Target, a dihydroneopterin aldolase from unclassified Burkholderiales: MATLLSDPRLAQCRCIFLRDWVVEANIGVYSNERGVMQRLLLNVDLYVRLSESTPARDAIEEVVDYDLIRDVVRNRLAQGHVNLQETLVDDVASELLRHPAAVAVRVASEKTEIYENVAGIGVEILRFRDSP

Starting design, a minibinder of 93 residues: MSAFYRLLRRLKRYAKRSPRVRNVLNSIVFYFTSPGPVDDEVKARAMRRLLAVLDDLDPAEEDPAIAGFKEEWRAARDGGDVSEYFRRIRAER

The site on the target is largely acidic. Its helices present Glu61, Glu62, Asp67, Asp71 and Glu95, together with hydrophobic Leu68 and Val72, polar Asn75, and basic Arg70 and Arg98. Loops add Glu52, Asp65, His99 and Pro100. The binder meets this surface with helix 2, helix 3 and the loop between them. All structures and effects on binding described here come from computation, not experiment.

Each mutant is built on, and compared with, the best design so far, called the template. Changes always refer to the binder.

## Mutant 1

The predicted effect of p.Asp39Ser on binding, judged against the template, is neutral. In the binder's loop, Asp39 only grazes target Asn75, and serine makes no lasting contact. Removing a negative charge might seem useful against an acidic site, but this position appears too peripheral to matter. The change is not kept.

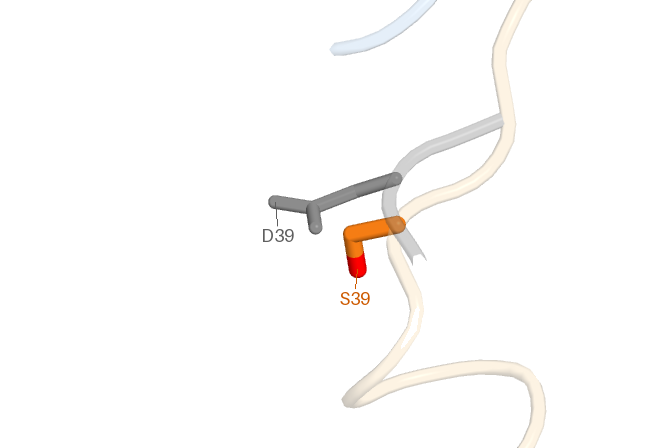
Close-up of p.Asp39Ser, with the old side chain in gray and the new in orange; target residues, blue in these views, are here too distant to be drawn. The close-ups each come from a single predicted structure, whose polar contacts are dashed; the text counts only contacts that most of the models share.

## Mutant 2

Predicted affinity following p.Arg20Ala turns out higher. On helix 2, Arg20 forms a salt bridge with target Glu61 and rests against Glu62, but also brings its positive charge close to target Arg57. Alanine simply packs against Glu61, while binder Pro19 picks up the contact with Glu62. Relief of charge repulsion plausibly outweighs the lost salt bridge. This mutant becomes the template.

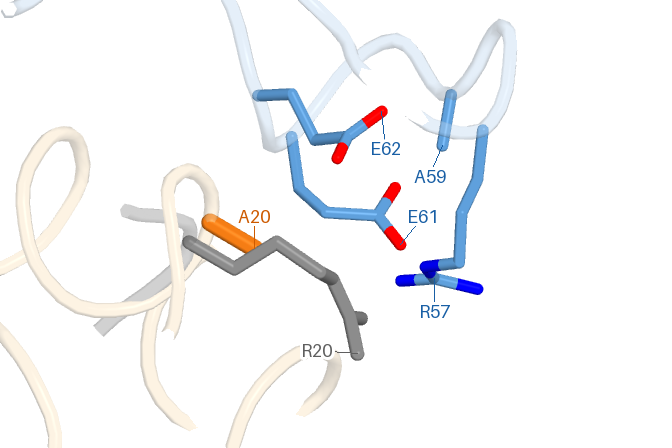
The p.Arg20Ala change with target Arg57, Glu61 and Glu62.

## Mutant 3

For p.Val38Tyr/p.Val42Pro, the computed direction of binding is sharply upward. Val38, in the loop, hardly reaches target Asn75. Tyrosine lies against target Asp71 and Asn75 and hydrogen-bonds to Glu95, its ring supplying surface and its hydroxyl a partner for the carboxylate. On helix 3, Pro42 touches target Asp71 as valine did, and proline is often well suited to a helix's first turn. The new contacts point to Tyr38, although the changes are not tested apart. Both are carried forward.

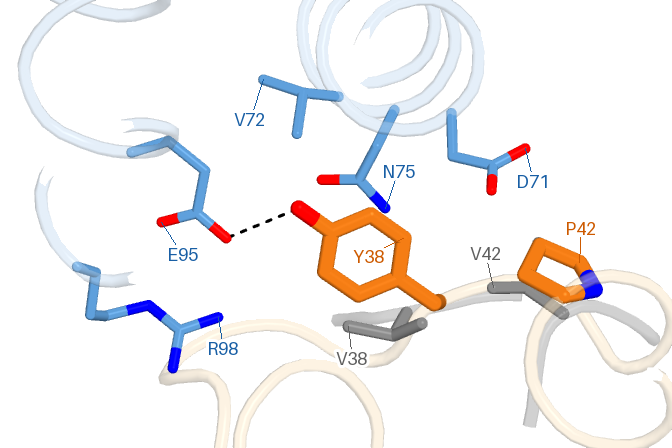
The p.Val38Tyr/p.Val42Pro changes with target Asp71, Val72, Asn75, Glu95 and Arg98.

## Mutant 4

After p.Asn26Tyr, the binder is expected to show parity in affinity with the template. Asn26, on helix 2, already hydrogen-bonds to target Glu52 and contacts His99 and Pro100. Tyrosine does the same and adds packing against Glu52, so the larger residue seems mostly to repeat an existing role. The template is unchanged.

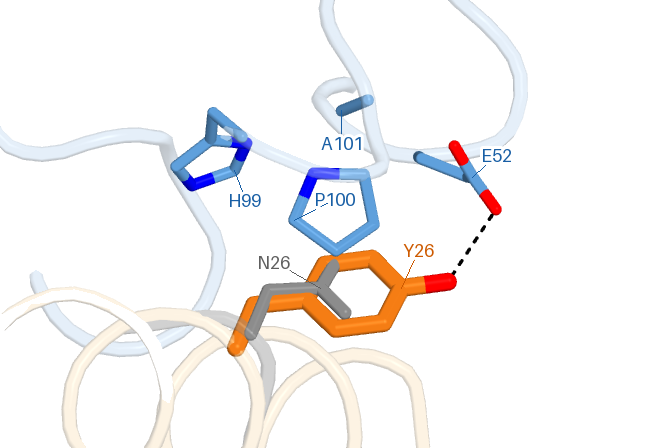
The p.Asn26Tyr change with target Glu52, His99, Pro100 and Ala101.

## Mutant 5

The modelled effect of p.Asn26Met/p.Phe30His/p.Thr33Pro/p.Pro37Thr on binding is a large reduction. Met26 reaches target Ala101 but cannot keep the hydrogen bond to Glu52. Phe30, on helix 2, fills a patch formed by target Leu68, Val72, Glu95, Arg98 and His99; the smaller, more polar histidine loses the packing on Val72 and Arg98. In the loop, Thr37 gives up the backbone hydrogen bond to target Asn75, while position 33 stays marginal. Any of these losses could contribute, and the mutant is discarded.

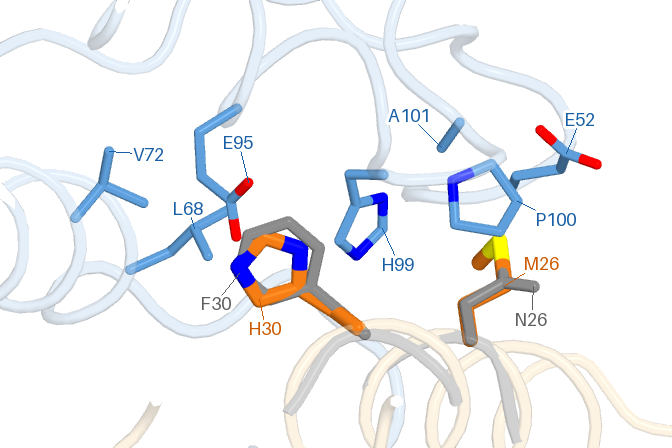
The p.Asn26Met and p.Phe30His changes with target Glu52, Leu68, Val72, Glu95 and His99.

## Mutant 6

Predicted affinity following p.Arg22Tyr/p.Asn23Gln/p.Ser27Ala/p.Arg45Gly turns out far lower, and the binder cannot be placed reliably on the target. In the template, Arg22 leans on target Glu52, Asn23 hydrogen-bonds to the backbone of target Glu61 and Val63, and Ser27 skims target His99. Arg45, on helix 3, forms salt bridges with target Asp65, Asp67 and Asp71. Glycine removes that charge pairing and tends to destabilize helices, making it a likely but unproven culprit. The template stands.

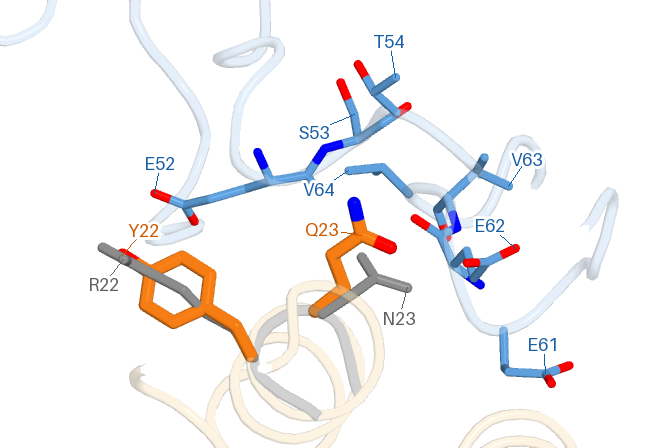
The p.Arg22Tyr and p.Asn23Gln changes, laid onto the template's pose, with target Glu52, Glu61, Glu62 and Val63.

## Mutant 7

For p.Pro19Asn/p.Asn26Gln/p.Ser27Trp/p.Tyr31His, predicted binding moves steeply downward, again without a dependable arrangement of the complex. The changes, all on helix 2, replace the residues that hydrogen-bond to target Glu52 (Asn26) and Asp71 (Tyr31). Pro19 and Ser27 have little contact to lose, though tryptophan may be too bulky for serine's place. The cause cannot be singled out, and nothing is kept.

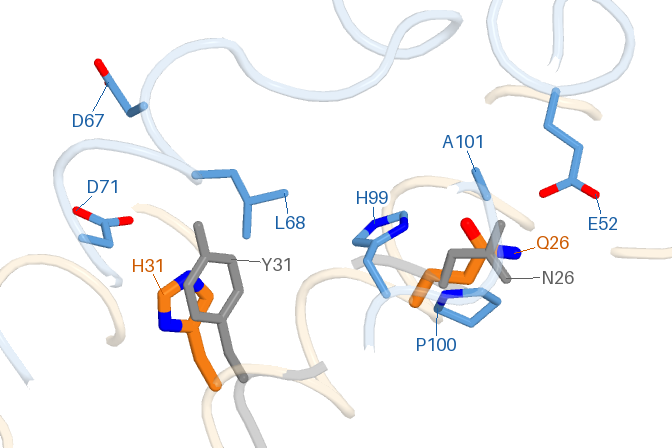
The p.Asn26Gln and p.Tyr31His changes with target Glu52, Leu68, Asp71, His99 and Pro100.

## Mutant 8

After p.Asn26Val/p.Ser27Leu/p.Phe30Gln/p.Tyr31Asp, the binder is expected to show a large loss in affinity, and its position on the target is uncertain. Valine cannot reproduce the hydrogen bond to target Glu52, leucine enlarges position 27, and glutamine removes the ring that covers target Leu68 and Val72. Aspartate puts a negative charge where tyrosine bonded to target Asp71. These liabilities are inferred from the template's contacts alone. The mutant is set aside.

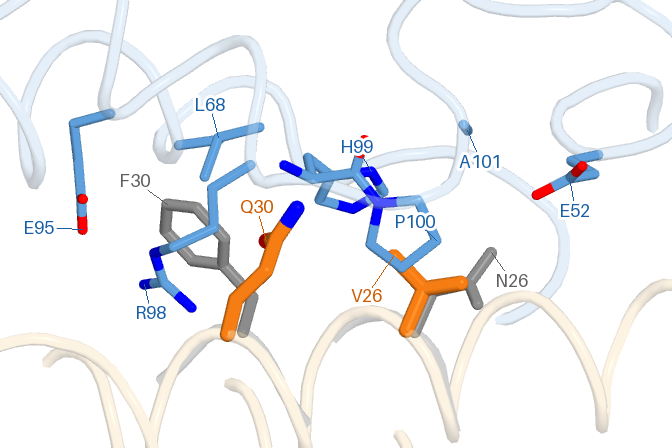
The p.Asn26Val and p.Phe30Gln changes, laid onto the template's pose, with target Glu52, Leu68, Glu95, Arg98 and His99.

## Mutant 9

The predicted effect of p.Gly36Phe on binding is an improvement. Gly36, in the loop, has no stable contact with the target. Phenylalanine packs against target Gln79 and makes a backbone hydrogen bond to Asn75, and binder Glu41 gains a salt bridge with target Arg70. The side chain probably extends the interface along this target helix, and may also restrain a flexible loop. This mutant becomes the template.

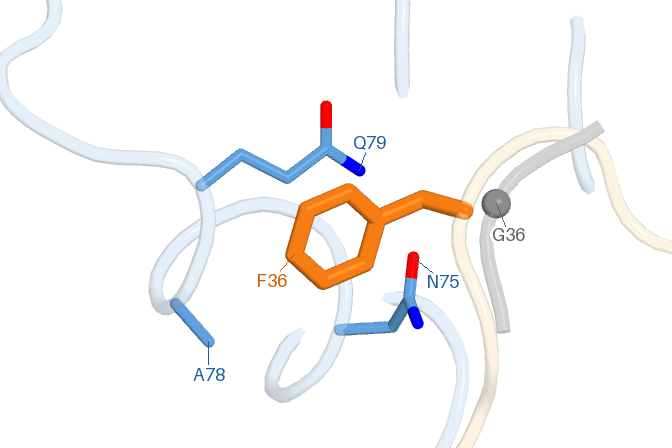
The p.Gly36Phe change with target Asn75, Ala78 and Gln79.

## Mutant 10

Computed affinity following p.Tyr5Trp/p.Asn26Tyr/p.Ala52Val/p.Arg87Ala turns out higher. Tyr26 keeps the hydrogen bond to target Glu52 and packs on Glu52, His99 and Pro100. On helix 3, Val52 settles against target Glu61, which alanine scarcely reached; binder Pro19 and Ala20 also regain contact with target Glu62 and Glu61. Positions 5 and 87, on helices 1 and 5, make no steady target contact before or after. Since Tyr26 alone was neutral in mutant 4, the gain may come from Val52, from indirect effects or from the combination. All four changes are carried forward.

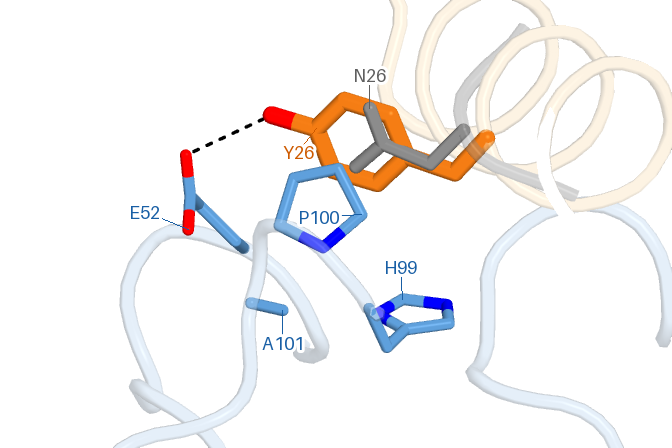
The p.Asn26Tyr change with target Glu52, His99, Pro100 and Ala101.

## Mutant 11

For p.Tyr38Phe, the predicted direction of binding is downward. The ring still packs against target Asp71, Val72 and Asn75, but the hydrogen bond to Glu95 disappears. Because only the hydroxyl is removed, this is good evidence that the bond contributes and that aromatic bulk is only part of what position 38 offers. Tyrosine is retained.

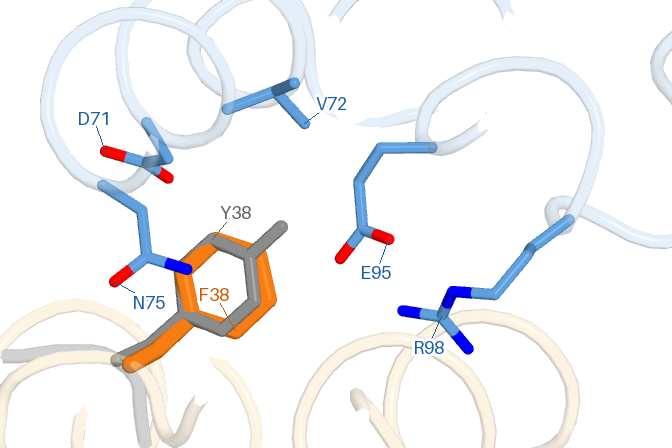
The p.Tyr38Phe change with target Asp71, Val72, Asn75 and Glu95.

## Mutant 12

After p.Phe30Met/p.Phe36Val, the binder is expected roughly to match the template in affinity. Met30 loses target Val72 but keeps Leu68, Glu95, Arg98 and His99. Val36 still packs on target Gln79, without the backbone bond to Asn75. Binder Val29 gains contacts with target Arg98 and Pro100, while binder Glu41 loses its salt bridge. Other hydrophobic residues thus seem tolerated at these positions, at least together. The template is unchanged.

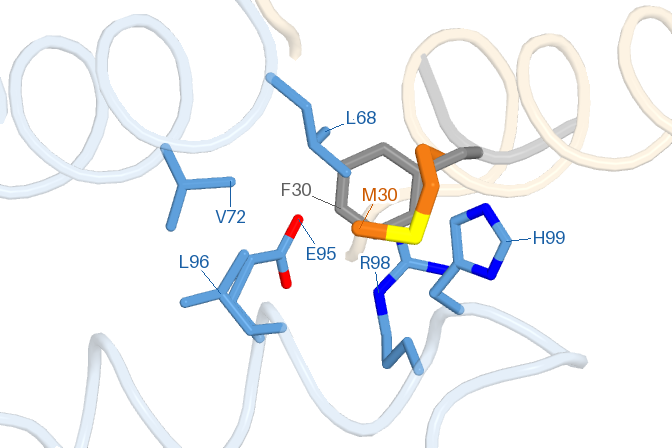
The p.Phe30Met change with target Leu68, Val72, Glu95, Arg98 and His99.

## Mutant 13

The modelled effect of p.Pro19Tyr on binding is a reduction. Pro19, at the start of helix 2, rests on target Glu62. Tyrosine instead contacts target Ser51 and Thr54 and hydrogen-bonds to the Ser51 backbone. These new contacts do not explain the decline; losing the Glu62 contact, or proline's rigidity, may cost more than they return. Proline stays.

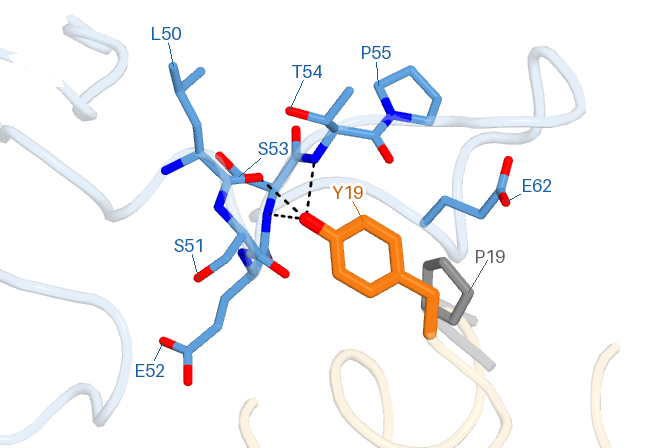
The p.Pro19Tyr change with target Ser51, Thr54 and Glu62.

## Mutant 14

Predicted affinity following p.Arg22Lys/p.Tyr26Trp/p.Ser34Trp/p.Arg49Lys turns out lower. Lys22 largely withdraws from target Glu52, and Trp26 reaches target Ala101 but drops the hydrogen bond to Glu52. In the loop, Trp34 trades serine's hydrogen bond to target Glu95 for one to Asn75, with packing on Glu95 and Arg98. Lys49, on helix 3, preserves the salt bridge to target Asp65. Added bulk apparently fails to offset the lost bonds to glutamates, though no change is isolated. None is kept.

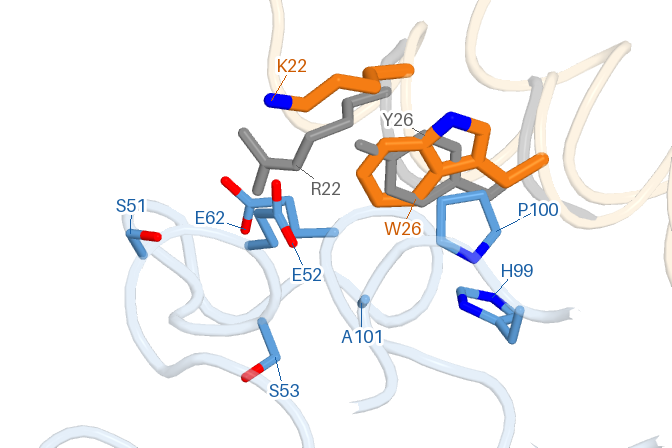
The p.Arg22Lys and p.Tyr26Trp changes with target Glu52, His99, Pro100 and Ala101.

## Mutant 15

For p.Val24His, computed binding moves strongly downward. Val24, on helix 2, packs against target Glu61. Histidine keeps that contact and adds a hydrogen bond to the Glu61 backbone, yet binder Pro19 and Asn23 lose target Glu62, and binder Arg49 loses target Glu61. The larger, polar ring may disturb the fit of its neighbors, a cost the extra bond does not appear to cover. Valine is retained.

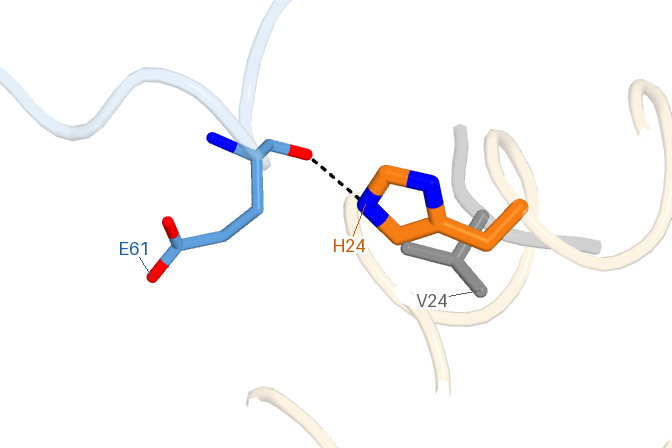
The p.Val24His change with target Glu61.

## Mutant 16

After p.Val24Ala/p.Phe36Ala, the binder is expected to show a loss in affinity relative to the template. Ala24 no longer holds contact with target Glu61, and Ala36 only brushes target Asn75 and Gln79. Binder Pro37 also loses its backbone bond to target Asn75. Both truncations remove packing, so either or both may be responsible. The template stands.

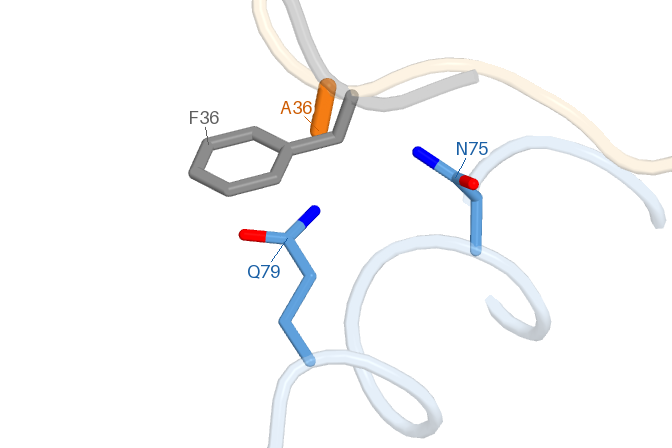
The p.Phe36Ala change with target Asn75 and Gln79.

## Mutant 17

The predicted effect of p.Arg22Met/p.Arg45His on binding is a reduction. Met22 packs against target Glu52 as arginine did, though without its charge. His45, shorter and mostly uncharged, keeps only a hydrogen bond to target Asp65 in place of salt bridges to Asp65, Asp67 and Asp71. That loss is the likelier cause, even though it also ends the repulsion from target Arg70. Neither change is kept.

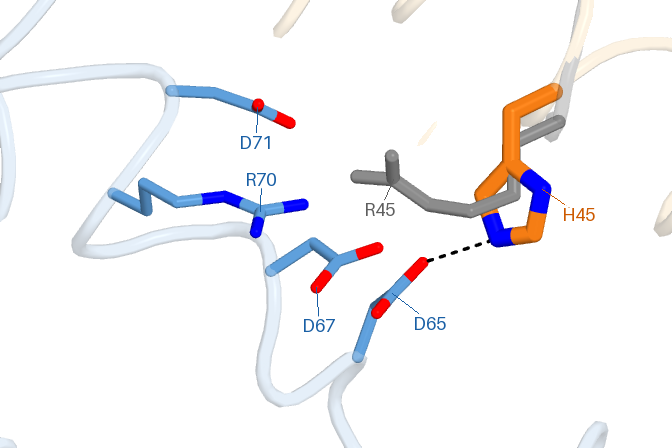
The p.Arg45His change with target Asp65, Asp67, Arg70 and Asp71.

## Final design

The best design overall is mutant 10, which carries p.Tyr5Trp/p.Arg20Ala/p.Asn26Tyr/p.Val38Tyr/p.Val42Pro/p.Gly36Phe/p.Ala52Val/p.Arg87Ala. It is predicted to bind far better than the starting design, with a confidently modelled interface.

Final sequence: MSAFWRLLRRLKRYAKRSPAVRNVLYSIVFYFTSPFPYDDEPKARAMRRLLVVLDDLDPAEEDPAIAGFKEEWRAARDGGDVSEYFARIRAER

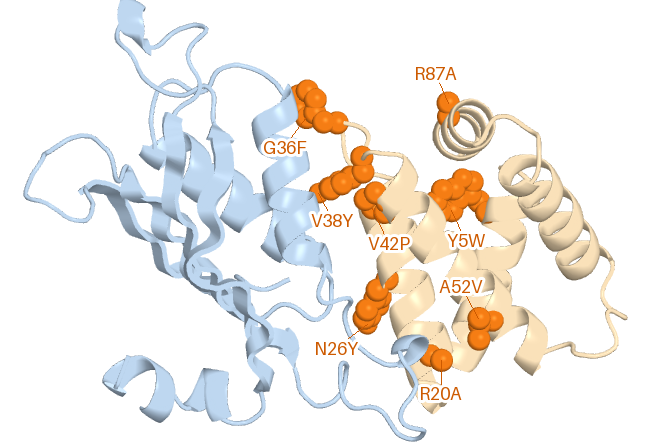
The final complex, with the target in pale blue, the binder in pale orange and side chains that differ from the start as orange spheres.

## What the target wants from a binder

Around the target's Asp71, Asn75 and Glu95, the predictions favor tyrosine at binder position 38, for both its ring and its hydroxyl. They also favor a hydrophobic residue at 36 that reaches target Gln79. Position 30 suits a large nonpolar side chain over target Leu68, with phenylalanine retained and methionine apparently tolerated. At 26, asparagine and tyrosine both supply a hydrogen bond to target Glu52.

The target's aspartates appear to call for Arg45, supported by a basic residue at 49 and by Tyr31, although these positions were changed only in combination. Beside target Glu61 and Glu62, compact residues are favored: Pro19, Ala20 and Val24, with Val52 possibly helping.

The predictions argue against arginine at 20, next to target Arg57, and against bulky replacements such as tyrosine at 19 or histidine at 24, even when they add a hydrogen bond. Every mutant that alters several target-facing residues of helix 2 at once fares worse, so that face is best changed sparingly, with its bonds to the target's acidic residues preserved.